Side-chain swaps in a minibinder against a DUF1474 family protein

Target, a DUF1474 family protein: MNWEIRNLMCNIEIVKEKLEDVATTHTWFVDGRFTKRSLKTKEEVVNYGLAYNKHRIHNEQVTELMLTYLEELDGLMNKFHEIEKASLSTDQSESNANVQSIYLNKY

Starting binder: GVTLDEREEFLKEIRAKIDGEGIESAAEAIEFLEEELLEYFEANPGEISLEQKLQMFRKGLFVVYVYYPDQFDDEAADELIEEFEELLEQ

Here is the predicted structure of the unmutated complex.
């Protein structure tokens, strides 16, 4: 039980770090590519258009990675719920034993 | 020493160069990243811990992974980090 929880927490931390990497990389992209409120000169418009392939790749990958890591997180949360259900069943057994013990002592 | 904000600003500049440079592969981008980081560390001697250097490299590798999809995976990235650590300890 403790080992399963420790392993689960380690895996959650890894996924969290991956999601932070996605967010940070995208923030740097926005800050670096969208420095101006709007494009005003022909040169600015042309330079933006010449970068289209890099813009496309970046956004496609960020989207794919975000969805992939969220799916991994969902899987880890499902494992946690399974551990929680097992722990609840054990606690109910112990609680029932305690109630039964109290009842027997009374009579 | 060099703050987290300063290190991230440097990585942000690396991202901008990979975005705007004529780097065509993950291998070329990784070599660029390594060269830029080593120069940065030499310019800031004693100010960046080994753990911080490795974190910078890992974050840089993630940028490369975003721009050059399907050219390396998590296992290859882990091997690159181990190799970079060995280089730094020379």
């Amino acid at each position: 039980m403790n080992w399963e929880i420790r392993n689960l927490m380690c895996n959650i931390e890894i996924v969290k770090e991956k999601l932070e990497d996605v967010a940070t990389t995208h923030t740097w992209f926005v800050d670096g590519r969208f420095t101006k409120r709007s494009l005003k000169t022909k040169e600015e418009v042309v330079n933006y258009g010449l970068a289209y392939n890099k813009h496309r790749i970046h956004n496609e990958q960020v989207t794919e990675l975000m969805l992939t890591y969220l799916e991994e997180l969902d899987g880890l949360m499902n494992k946690f719920h399974e551990i929680e259900k097992a722990s609840l069943s054990t606690d109910q057994s112990e609680s029932n034993a305690n109630v039964q013990s109290i009842y027997l002592n009374k009579y | 020493g060099v703050t987290l904000d300063e290190r991230e600003e440097f990585l942000k500049e690396i991202r901008a160069k990979i975005d705007g440079e004529g780097i065509e592969s993950a291998a070329e981008a990784i070599e660029f990243l390594e060269e830029e980081l080593l120069e940065y560390f030499e310019a800031n001697p004693g100010e960046i811990s080994l753990e911080q250097k490795l974190q910078m490299f890992r974050k840089g590798l993630f940028v490369v992974y975003v721009y050059y999809p399907d050219q390396f995976d998590d296992e290859a990235a882990d091997e690159l980090i181990e190799e970079f650590e060995e280089l730094l300890e020379q």

All structures and outcomes here came from computer prediction, and none was measured.

1. R15V with Y65F made predicted binding much weaker. In helix 1 of the binder, Arg15 had lain against target Trp28 and Phe29, while Tyr65 in helix 3 touched target Leu65 and made a backbone hydrogen bond with Gln61. The mutant could not be placed reliably, perhaps because valine is too short to cover the two rings.

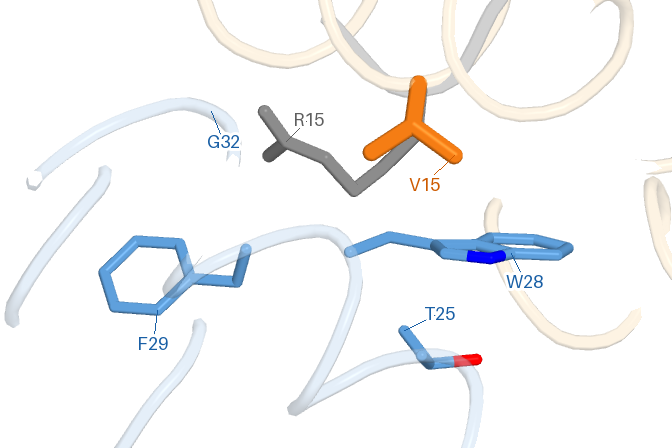
R15V overlaid on the earlier pose near target Trp28 and Phe29, with the old side chain gray, the new one orange and target residues blue. Each close-up shows one of several predicted models, with close polar atoms joined by dashes; some don't hold up in repeat predictions, and the text doesn't count them.

2. F62P, V63I and Y65E, all in helix 3, were expected to reduce affinity greatly. Phe62 had covered target Asp21, Val22, Thr25 and Leu65, and Val63 had met Trp28. No trustworthy complex emerged. Removing two aromatic rings, one for a charge, probably stripped away too much nonpolar surface.

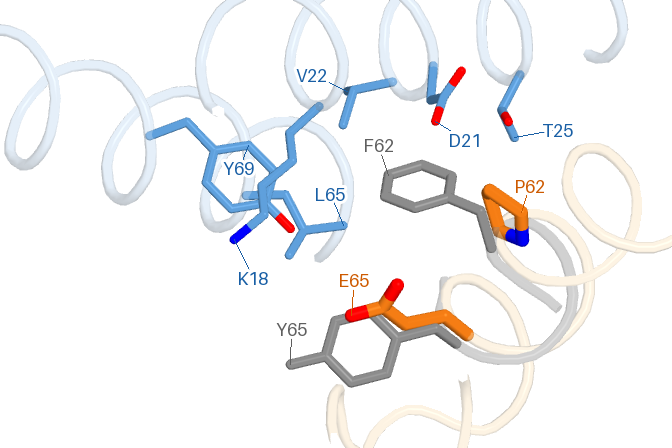
F62P and Y65E with target Asp21, Val22, Thr25 and Leu65.

3. With R15Y, I18A and Y68F, predicted binding improved, and this mutant became the best design so far. Tyr15 kept arginine's contacts with target Trp28 and Phe29, where an aromatic ring plausibly fits better. Position 18 lost its backbone hydrogen bond to target Lys54, and Phe68, in a loop, made no lasting contact. Binder Asp19 gained a salt bridge to Lys54 and Val63 reached target Thr25, although some packing elsewhere went. The gain cannot be assigned to one swap.

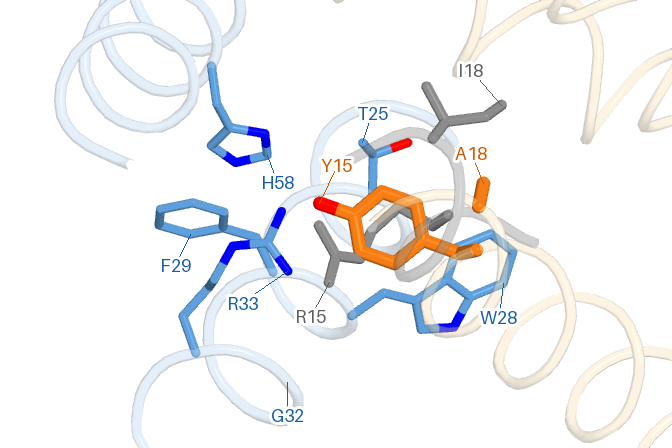
R15Y and I18A with target Trp28, Phe29 and Arg33.

4. Predicted affinity fell sharply with D19L, R58A and Y67V. Asp19 had formed salt bridges with target Arg33 and Lys54, Arg58 had done so with Glu17 and Asp21, and Tyr67 had hydrogen-bonded to His58. None of the replacements can make those side-chain bonds, which may explain why the binding mode became uncertain.

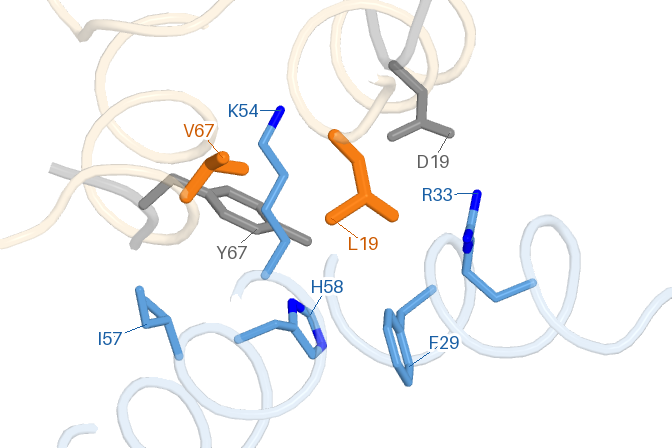
D19L and Y67V with target Arg33, Lys54 and His58.

5. F62M, V66N and Y67R gave far weaker predicted binding than the best design so far. Phe62 had by then rested on target Asp21, Val22 and Tyr69, Val66 had grazed a patch including Thr25, Val62 and Leu65, and Tyr67 had engaged His58. No dependable pose remained. Losing two rings while putting a polar amide beside nonpolar groups was a likely cause.

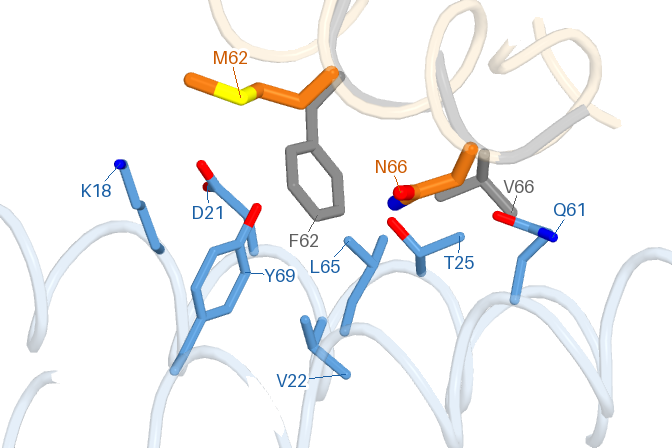
F62M and V66N overlaid on the earlier pose near target Val22, Thr25 and Leu65.

6. Combining L11Q, K12L and V66I greatly reduced predicted binding. Leu11 and Lys12 in helix 1 had both leaned on target Trp28, and Lys12 also paired with Asp31. The model found no convincing arrangement. Glutamine is a more polar neighbour for tryptophan and leucine cannot form the salt bridge, so either may have hurt, as may isoleucine at 66.

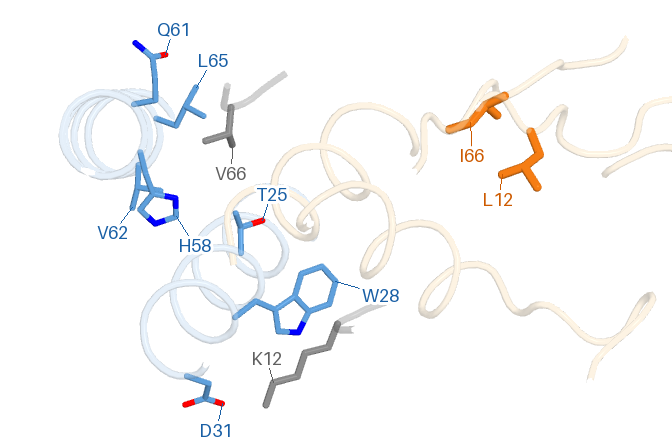
K12L and V66I overlaid on the earlier pose near target Trp28, Asp31 and Leu65.

7. For D19H, R58N and P69L, predicted affinity decreased steeply. The swaps removed the charges that had paired with target Arg33, Lys54, Glu17 and Asp21, plus a loop proline that touched Gln61. The mutant had no reliable position, suggesting that polarity alone may not replace charge.

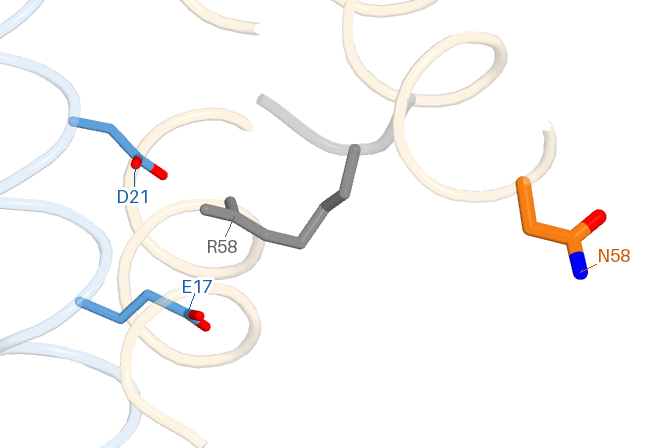
R58N overlaid on the earlier pose near target Glu17 and Asp21.

8. E8Y with Q55R was expected to reduce affinity substantially. Tyr8 only brushed target Trp28, as Glu8 had, and Arg55 lost glutamine's hydrogen bond to target Glu17. Binder Lys59 gained a salt bridge to target Asp21, while Val63 came off Thr25. These modest shifts did not explain so large a drop.

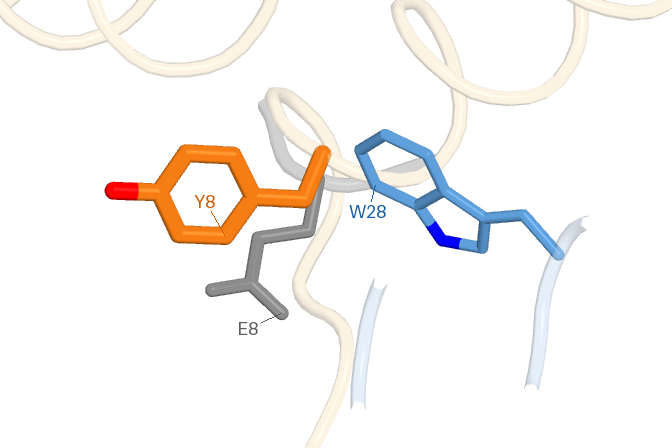
E8Y beside target Trp28.

9. Predicted binding was much weaker with L11F, D19Q and P69L, and no clear pose survived. Phenylalanine may have crowded target Trp28 where leucine had fitted, and glutamine lacked the charge for Arg33 and Lys54. The proline next to target Gln61 was also gone, possibly loosening the binder's loop.

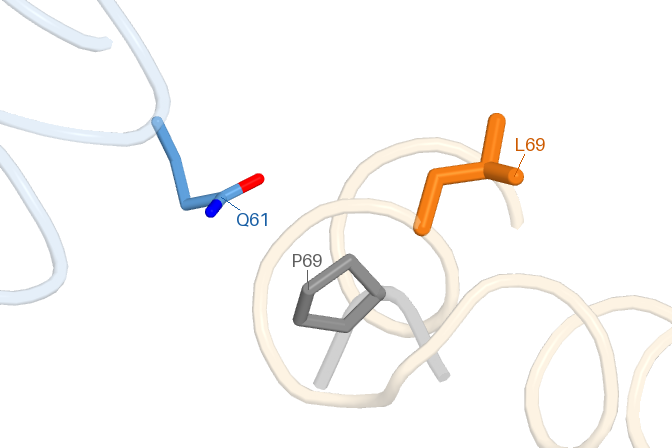
P69L overlaid on the earlier pose near target Gln61.

10. The pair K12L and F62H caused a large fall in predicted affinity, leaving the complex ill-defined. Leucine removed the charge facing target Asp31. Histidine kept a ring at 62, but a smaller, more polar one, presumably less suited to target Val22 and Tyr69.

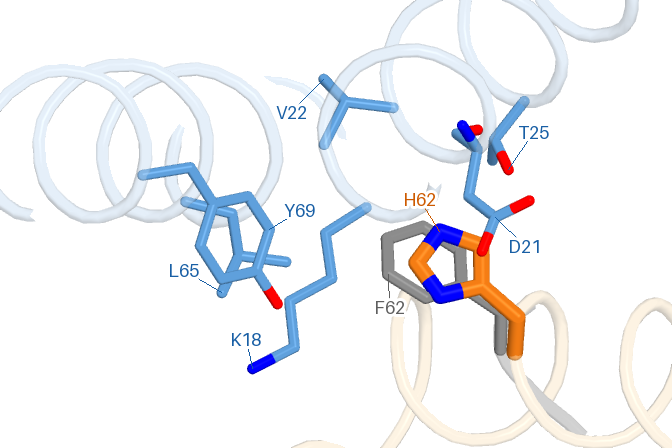
F62H overlaid on the earlier pose near target Asp21, Val22 and Tyr69.

11. E8A, K12R and D19T left predicted binding greatly reduced. Ala8 stayed marginal. Arg12 still lay on target Trp28 but, despite its charge, lost the salt bridge to Asp31. Thr19 held no stable contact, and binder Arg58 let go of target Glu17 and Asp21. Losing salt bridges at three binder positions was the likeliest reason.

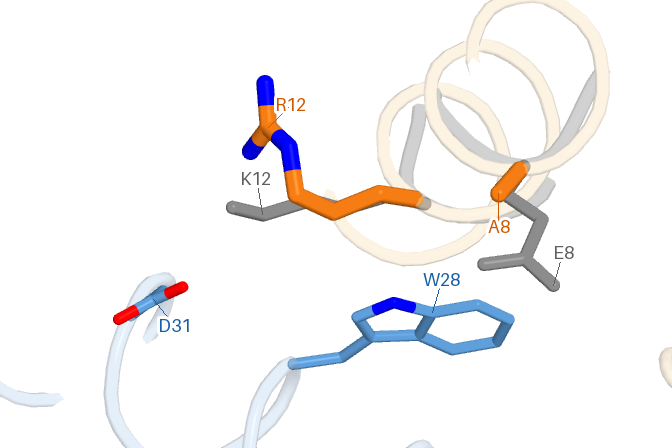
K12R and E8A with target Trp28 and Asp31.

12. With K12Q and Y15V, predicted affinity dropped heavily. Lys12 had supplied the charge opposite target Asp31, and Tyr15 a broad surface for Trp28 and Phe29. A neutral amide and a short branched side chain probably replaced neither, and the binder's placement became doubtful.

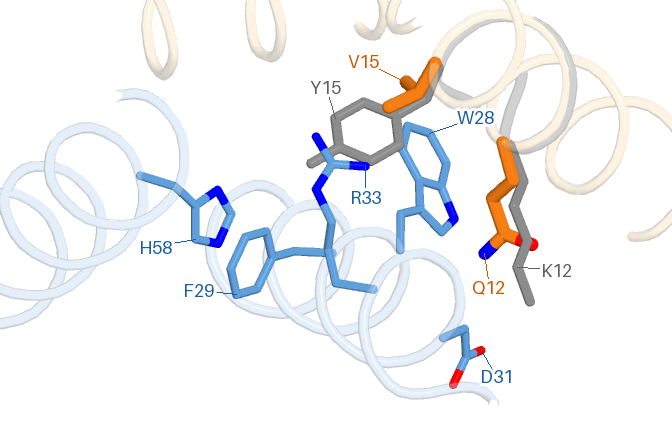
K12Q and Y15V overlaid on the earlier pose near target Trp28, Phe29 and Asp31.

13. V63S plus V66Q made predicted binding far weaker. Val63 had sat against target Thr25 and Trp28, with Val66 loosely facing Val62 and Leu65. No credible pose was obtained, possibly because burying polar groups here costs them their water without offering good partners in return.

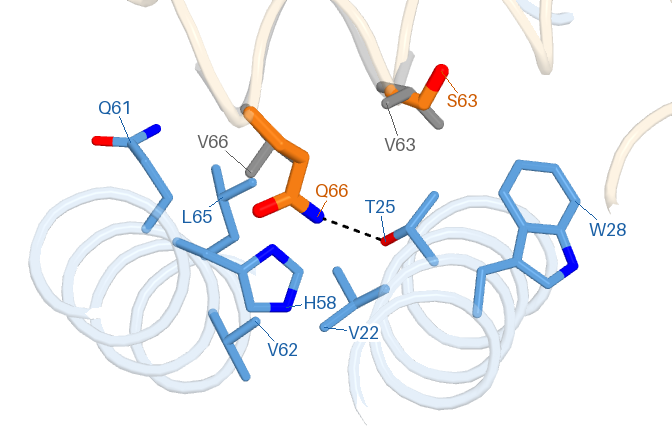
V66Q and V63S with target Thr25, Trp28, Val62 and Leu65.

14. L11V and V63L were expected to reduce affinity by a wide margin. Both original residues had touched target Trp28, and the mutant had no settled binding mode. Since the swaps were all nonpolar, shape probably mattered: valine has less reach at 11, and leucine needs more room at 63.

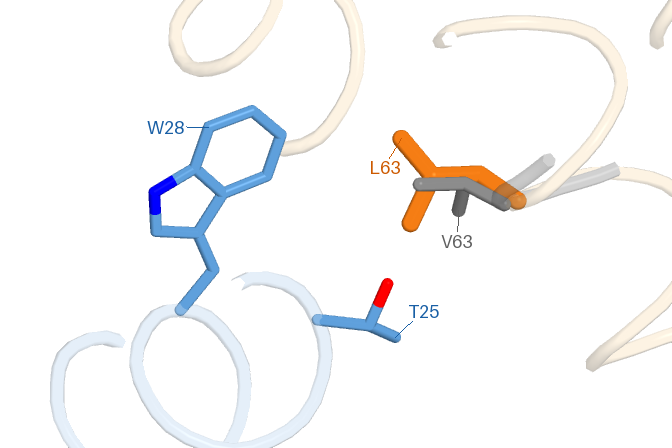
V63L with target Thr25 and Trp28.

15. Predicted affinity decreased greatly for K12R, Y15A and D74P, with no secure pose. Alanine removed the ring that had covered target Trp28 and Phe29, and arginine changed the geometry facing Asp31. Binder Asp74 had no persistent contact in the best design so far, though proline could have disturbed helix 4.

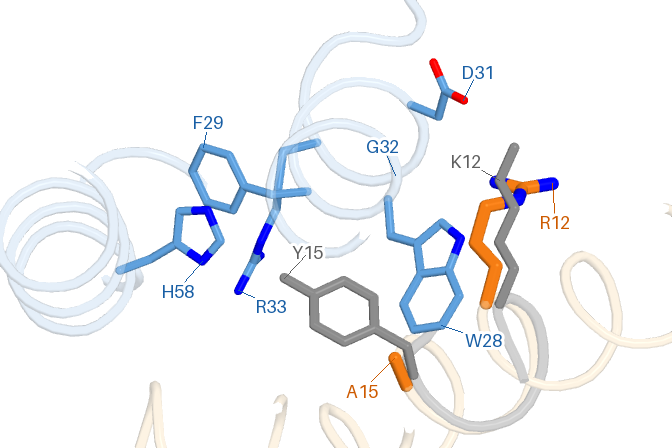
K12R and Y15A with target Trp28, Phe29 and Asp31.

16. K12E with Y15H strongly reduced predicted binding. Both new residues still touched target Trp28, but Glu12 put a negative charge near Asp31 in place of the salt bridge, and His15 no longer reached Phe29. Repulsion and reduced aromatic coverage may both have contributed.

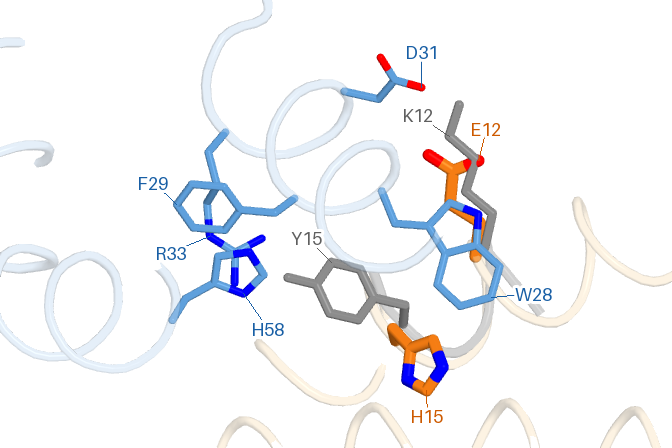
K12E and Y15H with target Trp28, Phe29 and Asp31.

17. D19Q and R58A gave much lower predicted affinity, and the model could not position the mutant with confidence. Asp19 had paired with target Arg33 and Lys54, and Arg58 with Glu17 and Asp21. Because nothing else was swapped, this suggested that at least one of these charged anchors mattered.

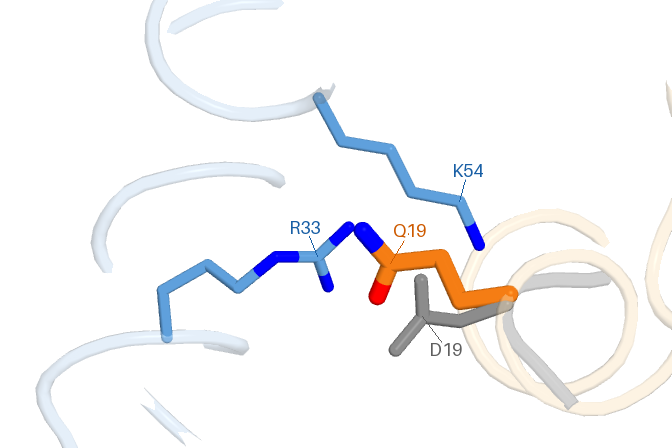
D19Q overlaid on the earlier pose near target Arg33 and Lys54.

18. With L11V, Y15L and V66T, predicted binding was far weaker and the pose unreliable. The first two swaps shrank the side chains lying on target Trp28 and, for position 15, Phe29. Threonine added a hydroxyl near target Val62 and Leu65 without adding reach. Thinner nonpolar packing was a plausible cause.

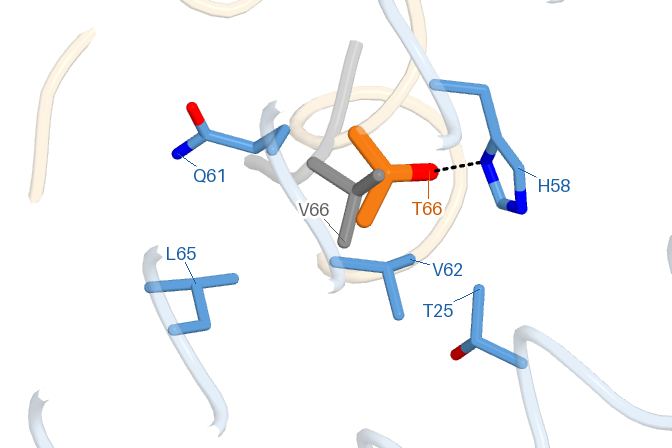
V66T with target Thr25, Val62 and Leu65.

19. V63P with V66L was expected to enhance affinity, and the mutant became the best design so far. Where Val66 had only skimmed the surface, Leu66 packed against target Thr25, Gln61 and Leu65 and made a backbone hydrogen bond with Gln61. Pro63 kept target Thr25 but gave up Trp28, while binder Arg58 lost target Glu17 and Pro69 lost Gln61. Leucine's longer reach may have outweighed these losses, though proline, unusual in a helix, could also have helped.

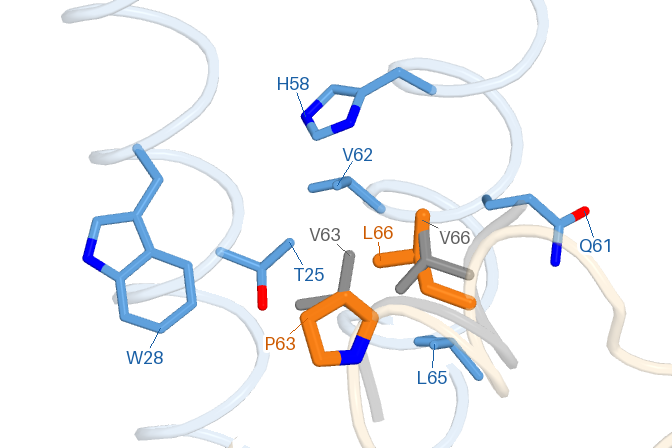
V66L and V63P with target Thr25, Trp28, Gln61 and Leu65.

The best design overall was mutant 19, carrying R15Y, I18A, V63P, V66L and Y68F. Its predicted binding was much stronger than the starting binder's, and its interface was modelled with confidence.

Final binder: GVTLDEREEFLKEIYAKADGEGIESAAEAIEFLEEELLEYFEANPGEISLEQKLQMFRKGLFPVYLYFPDQFDDEAADELIEEFEELLEQ

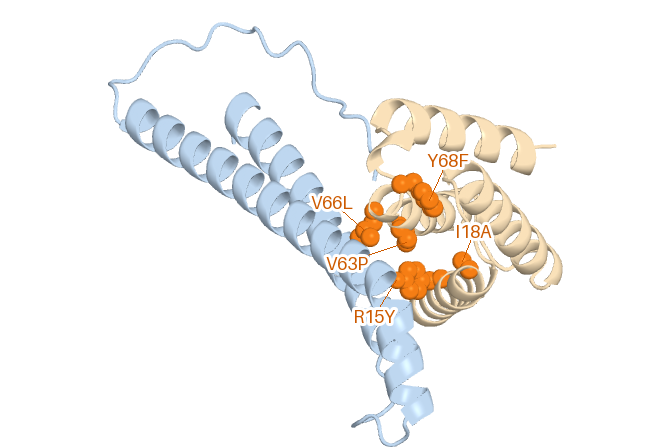
The final complex, with the target pale blue, the binder pale orange and side chains that differ from the start as orange spheres.

No swap was tested alone, so the preferences at individual positions are inferences. In binder helix 1, the predictions favored Leu11, Lys12 and a large aromatic, Tyr15, around target Trp28, with the tyrosine also covering Phe29. In helix 3 they favored Phe62 over target Asp21, Val22, Thr25 and Leu65, a compact nonpolar residue such as proline at 63, and leucine at 66 reaching Thr25, Gln61 and Leu65. Tyr65 on target Leu65 and Tyr67 hydrogen-bonded to His58 completed that face. Three salt bridges accompanied the packing: binder Lys12 to target Asp31, Asp19 to Arg33, and Arg58 to Asp21.

The predictions argued against neutralizing or reversing those charges, shrinking the residues at 11, 15 or 62, and placing polar side chains at 63 or 66. Even conservative swaps, such as arginine at 12 or isoleucine at 66, appeared only in mutants with much weaker predicted binding, so this target seemed to ask for the right shape as well as the right chemistry.